The target is a DUF2218 domain-containing protein from Nonomuraea, and the sequence used here may be just one domain of it. Its binding site is mostly helical and rich in basic residues and histidines.

Target sequence: MLRSTAHVATDRPERYAKQLVSHLGHKAAAEHTGSGCATITFRSGACSLRSSQGVLVLVVEAADLDALGGVQDVVTRHLLRFAAHEELHVDWTGSRR

The starting design is a 63-residue minibinder: SKEILKELKEIDKILTEEMSILNKMWDIVEEKGGSKEEEKIVEKAFGIVSKLSDIVEELIAQQ

Two binder helices cover the site. Helix 1 faces the target's R12, R15, Q19, R81, F82 and H85, while helix 2 runs past its K18, H23, H26, K27, H78 and R81. All structures and binding effects described here are inferred by computation, not observed in experiments. Mutations always refer to the binder, and each design is compared with the incumbent, the best design up to that point.

The first design makes S53E+D54T on helix 2. S53 hydrogen-bonds to the target's R81, while D54 forms salt bridges with K27 and R81, hydrogen-bonds to H78 and rests against H23. The predicted binding verdict is strongly unfavorable. The variant cannot be placed reliably on the target, so its contacts are unknown. Removing the well-connected aspartate is a plausible cause, though a longer side chain at 53 may also interfere.

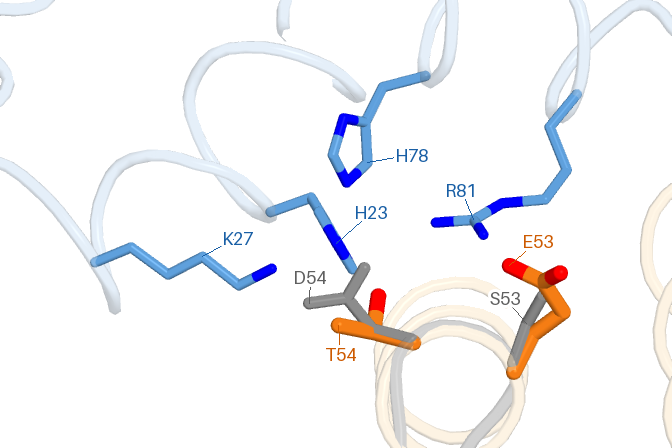
S53E+D54T is laid onto the earlier design's pose near target H23, K27, H78 and R81, with old side chains in gray, new ones in orange and target residues in blue. Here and below, any dashes link polar atoms that lie close in one sampled model; a bond that most other predictions lack is treated as absent in the text.

Next comes T16I+K51Q. T16 only grazes the target's A84, and K51 lies against its H26. The pair produces tighter predicted binding and becomes the incumbent. I16 leans on R81, and Q51 stays against H26 while hydrogen-bonding to the side chain and backbone of H23. Isoleucine suits the nonpolar stretch of an arginine, and glutamine removes a positive charge near a basic surface, so either could account for the gain.

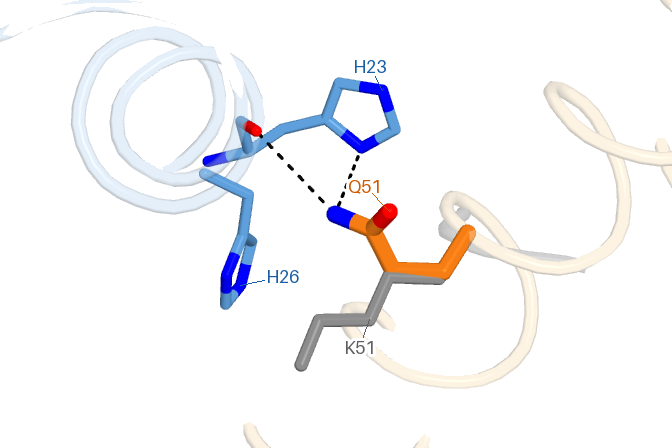
K51Q is shown with target H23 and H26.

S50D replaces a serine that hydrogen-bonds to the target's H23 and sits against H23 and F82. It is predicted to reduce binding sharply. D50 gains a salt bridge and a backbone hydrogen bond with R81, but loses the bond to H23. Elsewhere, I16 loses its contact with R81, and the hydrogen bonds from S53 to R81 and from binder N23 to target Q19 disappear. A charge beside F82 is probably costly to bury, and it may draw R81 away from its other partners.

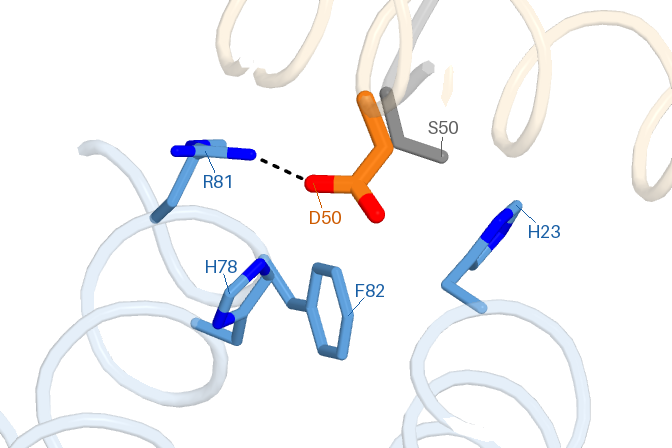
S50D is shown with target H23, H78, R81 and F82.

Q51E+E57Q moves a negative charge along helix 2. Q51 engages the target's H23 and H26, whereas E57 is only marginally in contact with R81 in the incumbent. Swapped in, the pair hardly alters predicted binding and is not kept. E51 trades the H23 hydrogen bonds for a salt bridge with K27, Q57 settles against R81, and binder D12 replaces D54 as R81's salt-bridge partner. The gains and losses appear to cancel.

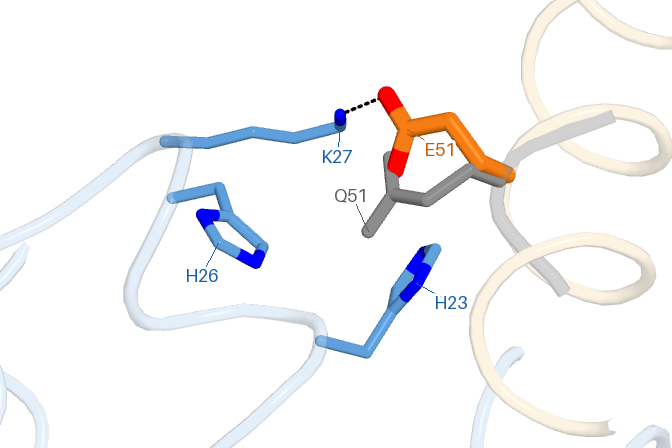
Q51E is shown with target H23, H26 and K27.

In E43D+S50Y, the outgoing glutamate pairs with the target's K18, and the serine is the one beside H23 and F82. This design is expected to weaken the complex severely. D43 retains its salt bridge, while Y50 spreads across H23, H78, R81 and F82 and hydrogen-bonds to H78. Although E57 picks up salt bridges, D54 loses its hydrogen bonds to H23 and H78, and M19 loses contact with F82. The tyrosine is the likelier culprit, its ring seemingly crowding out neighboring interactions.

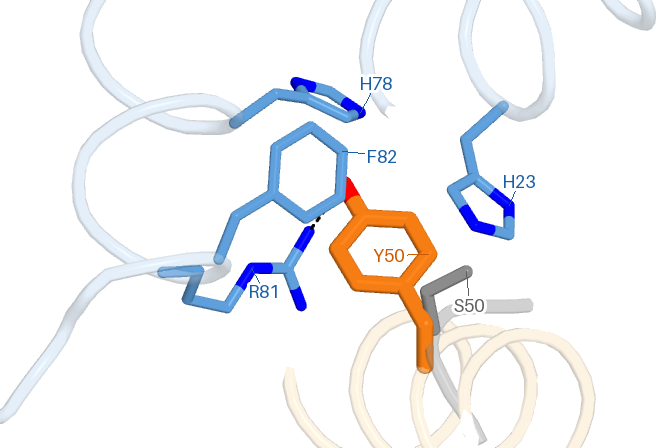
S50Y is shown with target H23, H78, R81 and F82.

W26L changes a helix 1 tryptophan that lies across the target's R15 and Q19. Introducing it raises predicted binding, and this design becomes the incumbent. L26 touches only R15, so the contacts do not explain the gain. Leucine favors helices and may simply fit beside the arginine more easily than the bulky indole does.

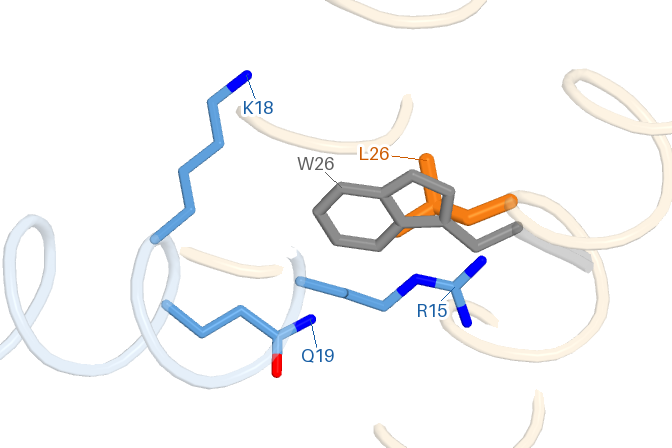
W26L is shown with target R15, K18 and Q19.

The next design combines K6R+G47E+S50A+E57L. K6 and G47 have no lasting contact with the target, S50 hydrogen-bonds to H23 and adjoins F82, and E57 here pairs with R81. The computed verdict is favorable, and all four mutations pass into the incumbent. R6 stays out of the interface, but E47 hydrogen-bonds to the target's H26 and to both the side chain and backbone of H23. A50 fits against H23 and F82, L57 lies along R81, and binder D12 takes over the R81 salt bridge from D54. The new polar network and the nonpolar contacts are both plausible contributors, as is replacing a glycine within a helix, but their effects cannot be separated.

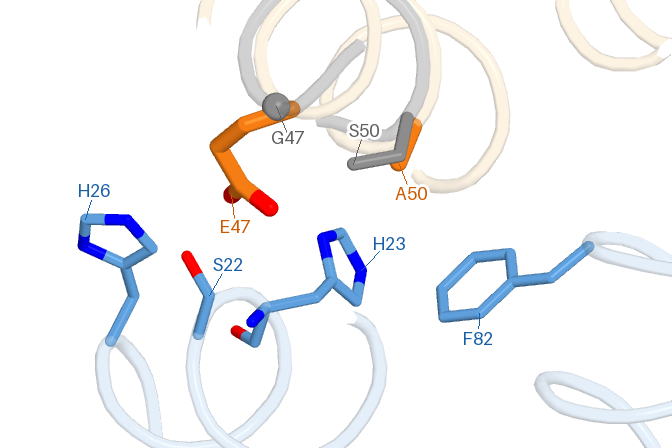
G47E+S50A is shown with target S22, H23, H26 and F82.

L26V+E30D+D54N+L57I makes conservative changes on both helices. Binder L26 and E30 engage the target's R15, D54 bonds to H23, H78 and K27, and L57 flanks R81. The result is much weaker predicted binding. V26 and I57 keep their contacts, but the shorter D30 scarcely reaches R15, and the neutral N54 only brushes its former partners. Reach at 30 and charge at 54 probably matter, and the beta-branched replacements may also suit the helices less well.

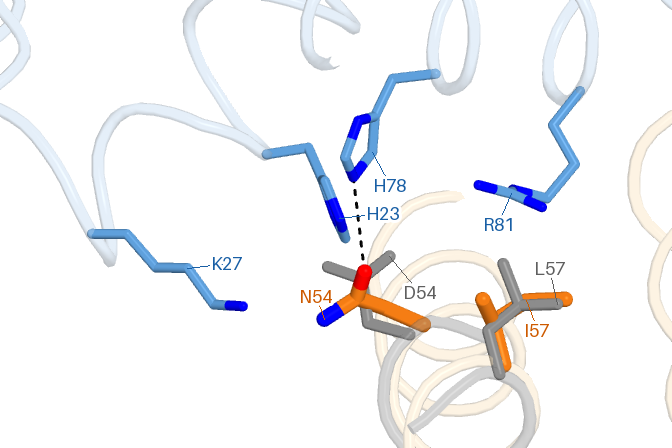
D54N+L57I is shown with target H23, K27, H78 and R81.

S53L alone replaces the serine that hydrogen-bonds to the target's R81. In the prediction, it reduces binding. L53 does contact R81, but the arginine loses both its salt bridge with binder D12 and its contact with I16. The larger side chain seems to displace R81 from a position where both helices can hold it.

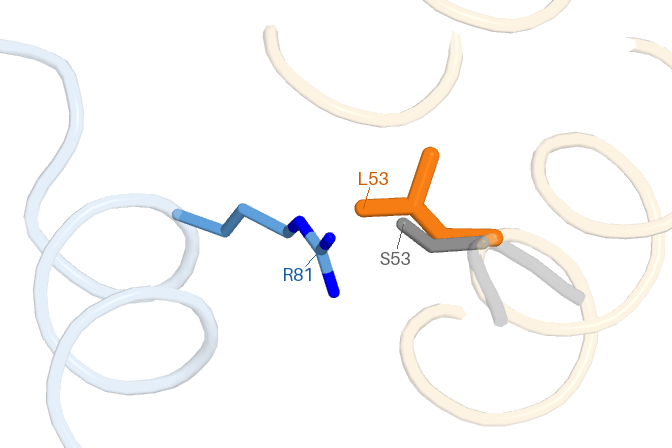
S53L is shown with target R81.

S35T alters a binder loop residue that makes no sustained contact with the target. It has essentially no effect on predicted binding, and the incumbent stands. T35 is likewise clear of the target, as expected for a mild change outside the site.

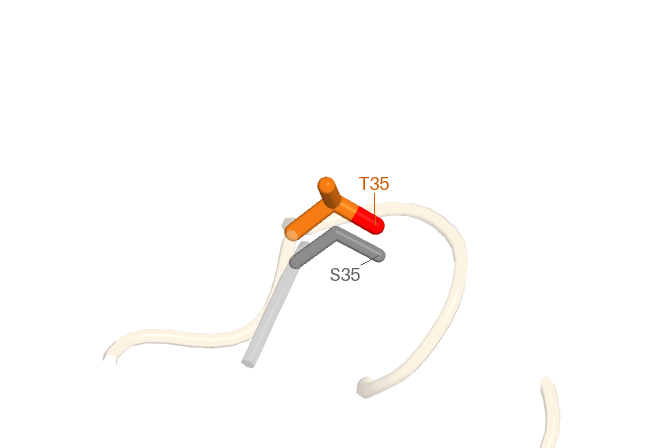
S35T is shown with no target residue near enough to draw.

A50S+Q51K returns two positions to their starting residues. A50 sits against the target's H23 and F82, and Q51 now hydrogen-bonds to H26. The pair is expected to weaken the complex. S50 recovers its hydrogen bond to H23, but K51 makes only glancing contact with the two histidines, and E47 gives up side-chain interactions with H23 while gaining a bond to S22. Serine may compete with E47 for H23, or lysine may be unwelcome near this basic patch.

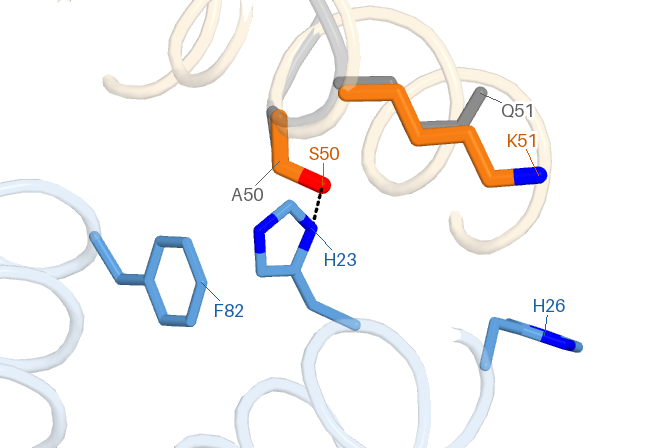
A50S+Q51K is shown with target H23, H26 and F82.

V29I+E43D changes a valine with no stable target contact and the glutamate that pairs with the target's K18. Introducing it leaves predicted binding about where it was, so it is not adopted. I29 stays off the target, D43 keeps the salt bridge, and binder E39 also reaches K18. Either acid seems to serve at 43, which strengthens the case against the tyrosine in E43D+S50Y.

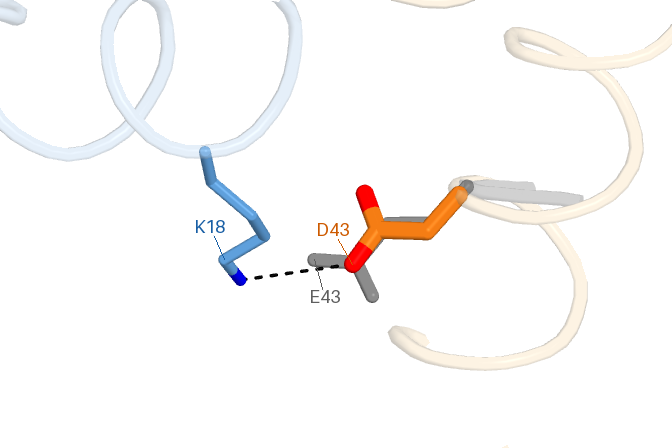
E43D is shown with target K18.

E47P replaces the glutamate that hydrogen-bonds to the target's H23 and H26. The predicted verdict is very unfavorable. P47 hardly reaches S22 and H23, and Q51 loses its bond to H26 as well. Proline cannot make the glutamate's side-chain bonds and, lacking a backbone NH, probably distorts helix 2 too.

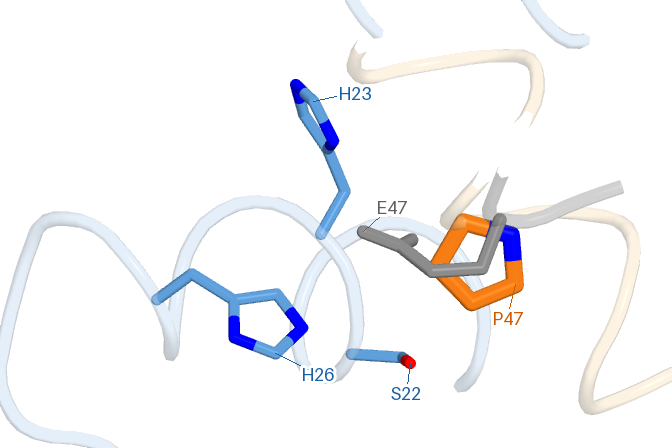
E47P is shown with target S22, H23 and H26.

I16V+L26A+E47H+A50M shrinks two side chains on helix 1 and changes two on helix 2. I16 contacts the target's R81, L26 its R15, E47 its H23 and H26, and A50 its H23 and F82. The combination yields weaker predicted binding. V16 and A26 keep their partners, H47 still bonds to both histidines, and M50 extends to H78 and R81. However, the links from E43 to K18, Q51 to H26 and binder N23 to target Q19 are lost. Crowding by methionine would echo the tyrosine result, though any of the four mutations could contribute.

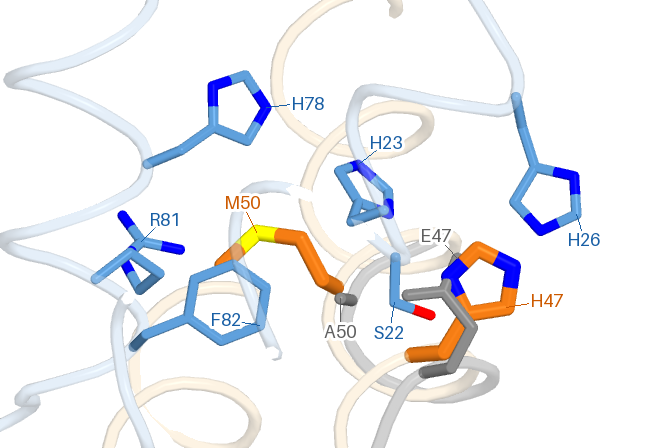
E47H+A50M is shown with target S22, H23, H26, H78, R81 and F82.

D12N+D27E changes two acids on helix 1. Binder D12 pairs with the target's R81, and binder D27 with its R12 and R15. The design is predicted to reduce binding. N12 drops out of the interface, leaving D54 to pair with R81. E27 keeps both salt bridges, but binder N23 loses its backbone hydrogen bond with R15. The missing charge at 12 is the simpler explanation, although the longer acid may disturb the arrangement around R15.

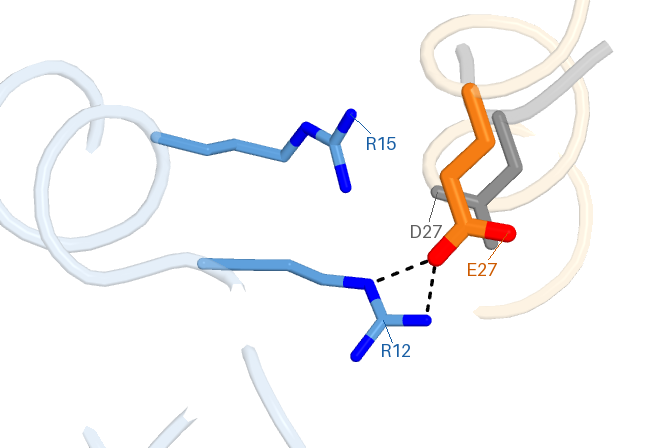
D27E is shown with target R12 and R15.

D27E+F46K+Q51V+D54H spans the site. Binder D27 pairs with the target's R12 and R15, F46 rests against Q19 and F82, Q51 bonds to H26, and D54 engages H23, K27 and H78. Together, the mutations badly impair predicted binding, and no dependable bound structure emerges. Putting lysine in place of an aromatic contact and removing the acid at 54 both look costly on a basic surface, but neither can be singled out.

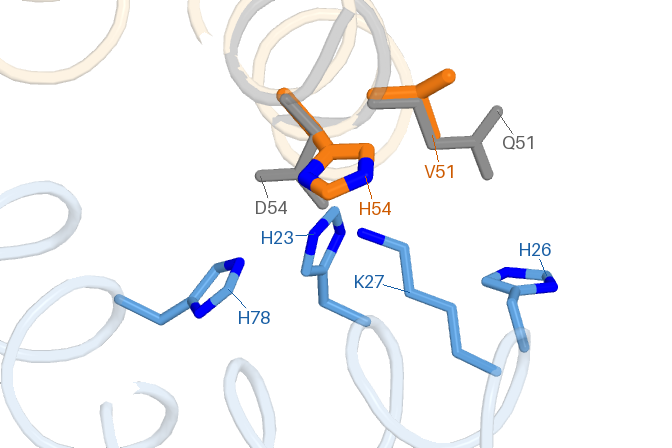
Q51V+D54H is laid onto the earlier design's pose near target H23, H26, K27 and H78.

S53A removes the hydroxyl that hydrogen-bonds to the target's R81. It is expected to leave the complex about as strong as before, and the incumbent is retained. A53 makes only faint contact with R81, so the hydrogen bond appears dispensable. Set beside S53L, this suggests that small size is what counts at 53.

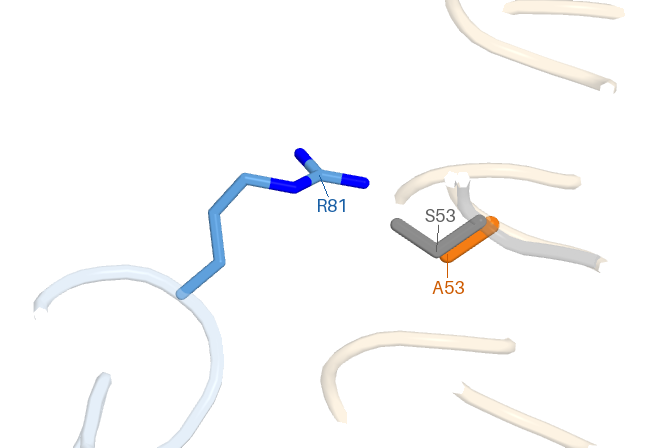
S53A is shown with target R81.

The best design overall carries K6R+T16I+W26L+G47E+S50A+K51Q+E57L. It is predicted to bind far better than the starting design, and its interface is modelled with confidence.

Final sequence: SKEILRELKEIDKILIEEMSILNKMLDIVEEKGGSKEEEKIVEKAFEIVAQLSDIVLELIAQQ

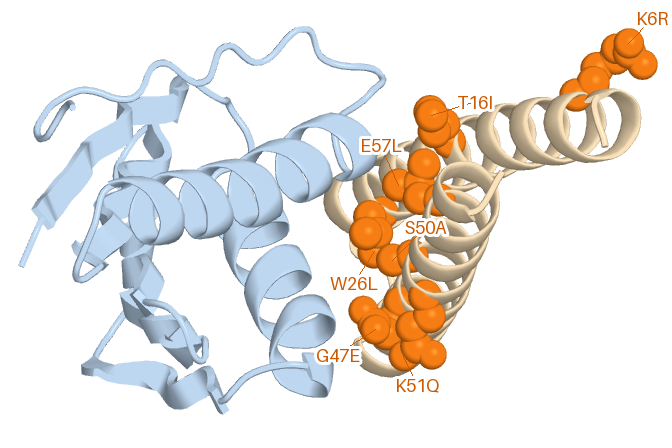
The final complex is shown with the target in pale blue, the binder in pale orange and the side chains that differ from the start as orange spheres.

For this target, the predictions favor acids facing the basic residues, around a compact nonpolar center. Binder D27 and E30 meet the target's R12 and R15, either acid at 43 meets K18, and D12 meets R81. Binder E47, Q51 and D54 supply hydrogen bonds to the target's H23, H26 and H78, with D54 also pairing with K27. Every design that replaces D54 fares much worse, though always alongside other mutations. On the nonpolar side, binder I16, M19 and L57 flank R81, while M19, F46 and A50 cover F82, and leucine is preferred to tryptophan beside R15. Binder S20 and N23, never varied, complete the interface at the target's H85, R15, Q19 and F82.

The predictions also favor small, uncharged side chains at binder positions 50 and 53, with alanine the leading choice at 50 and serine or alanine at 53. They argue against charge or bulk at 50, leucine at 53 and proline at 47, and less firmly against lysine at 46 or 51. A new contact seems worthwhile only if it leaves the existing ones around the target's H23 and R81 in good order.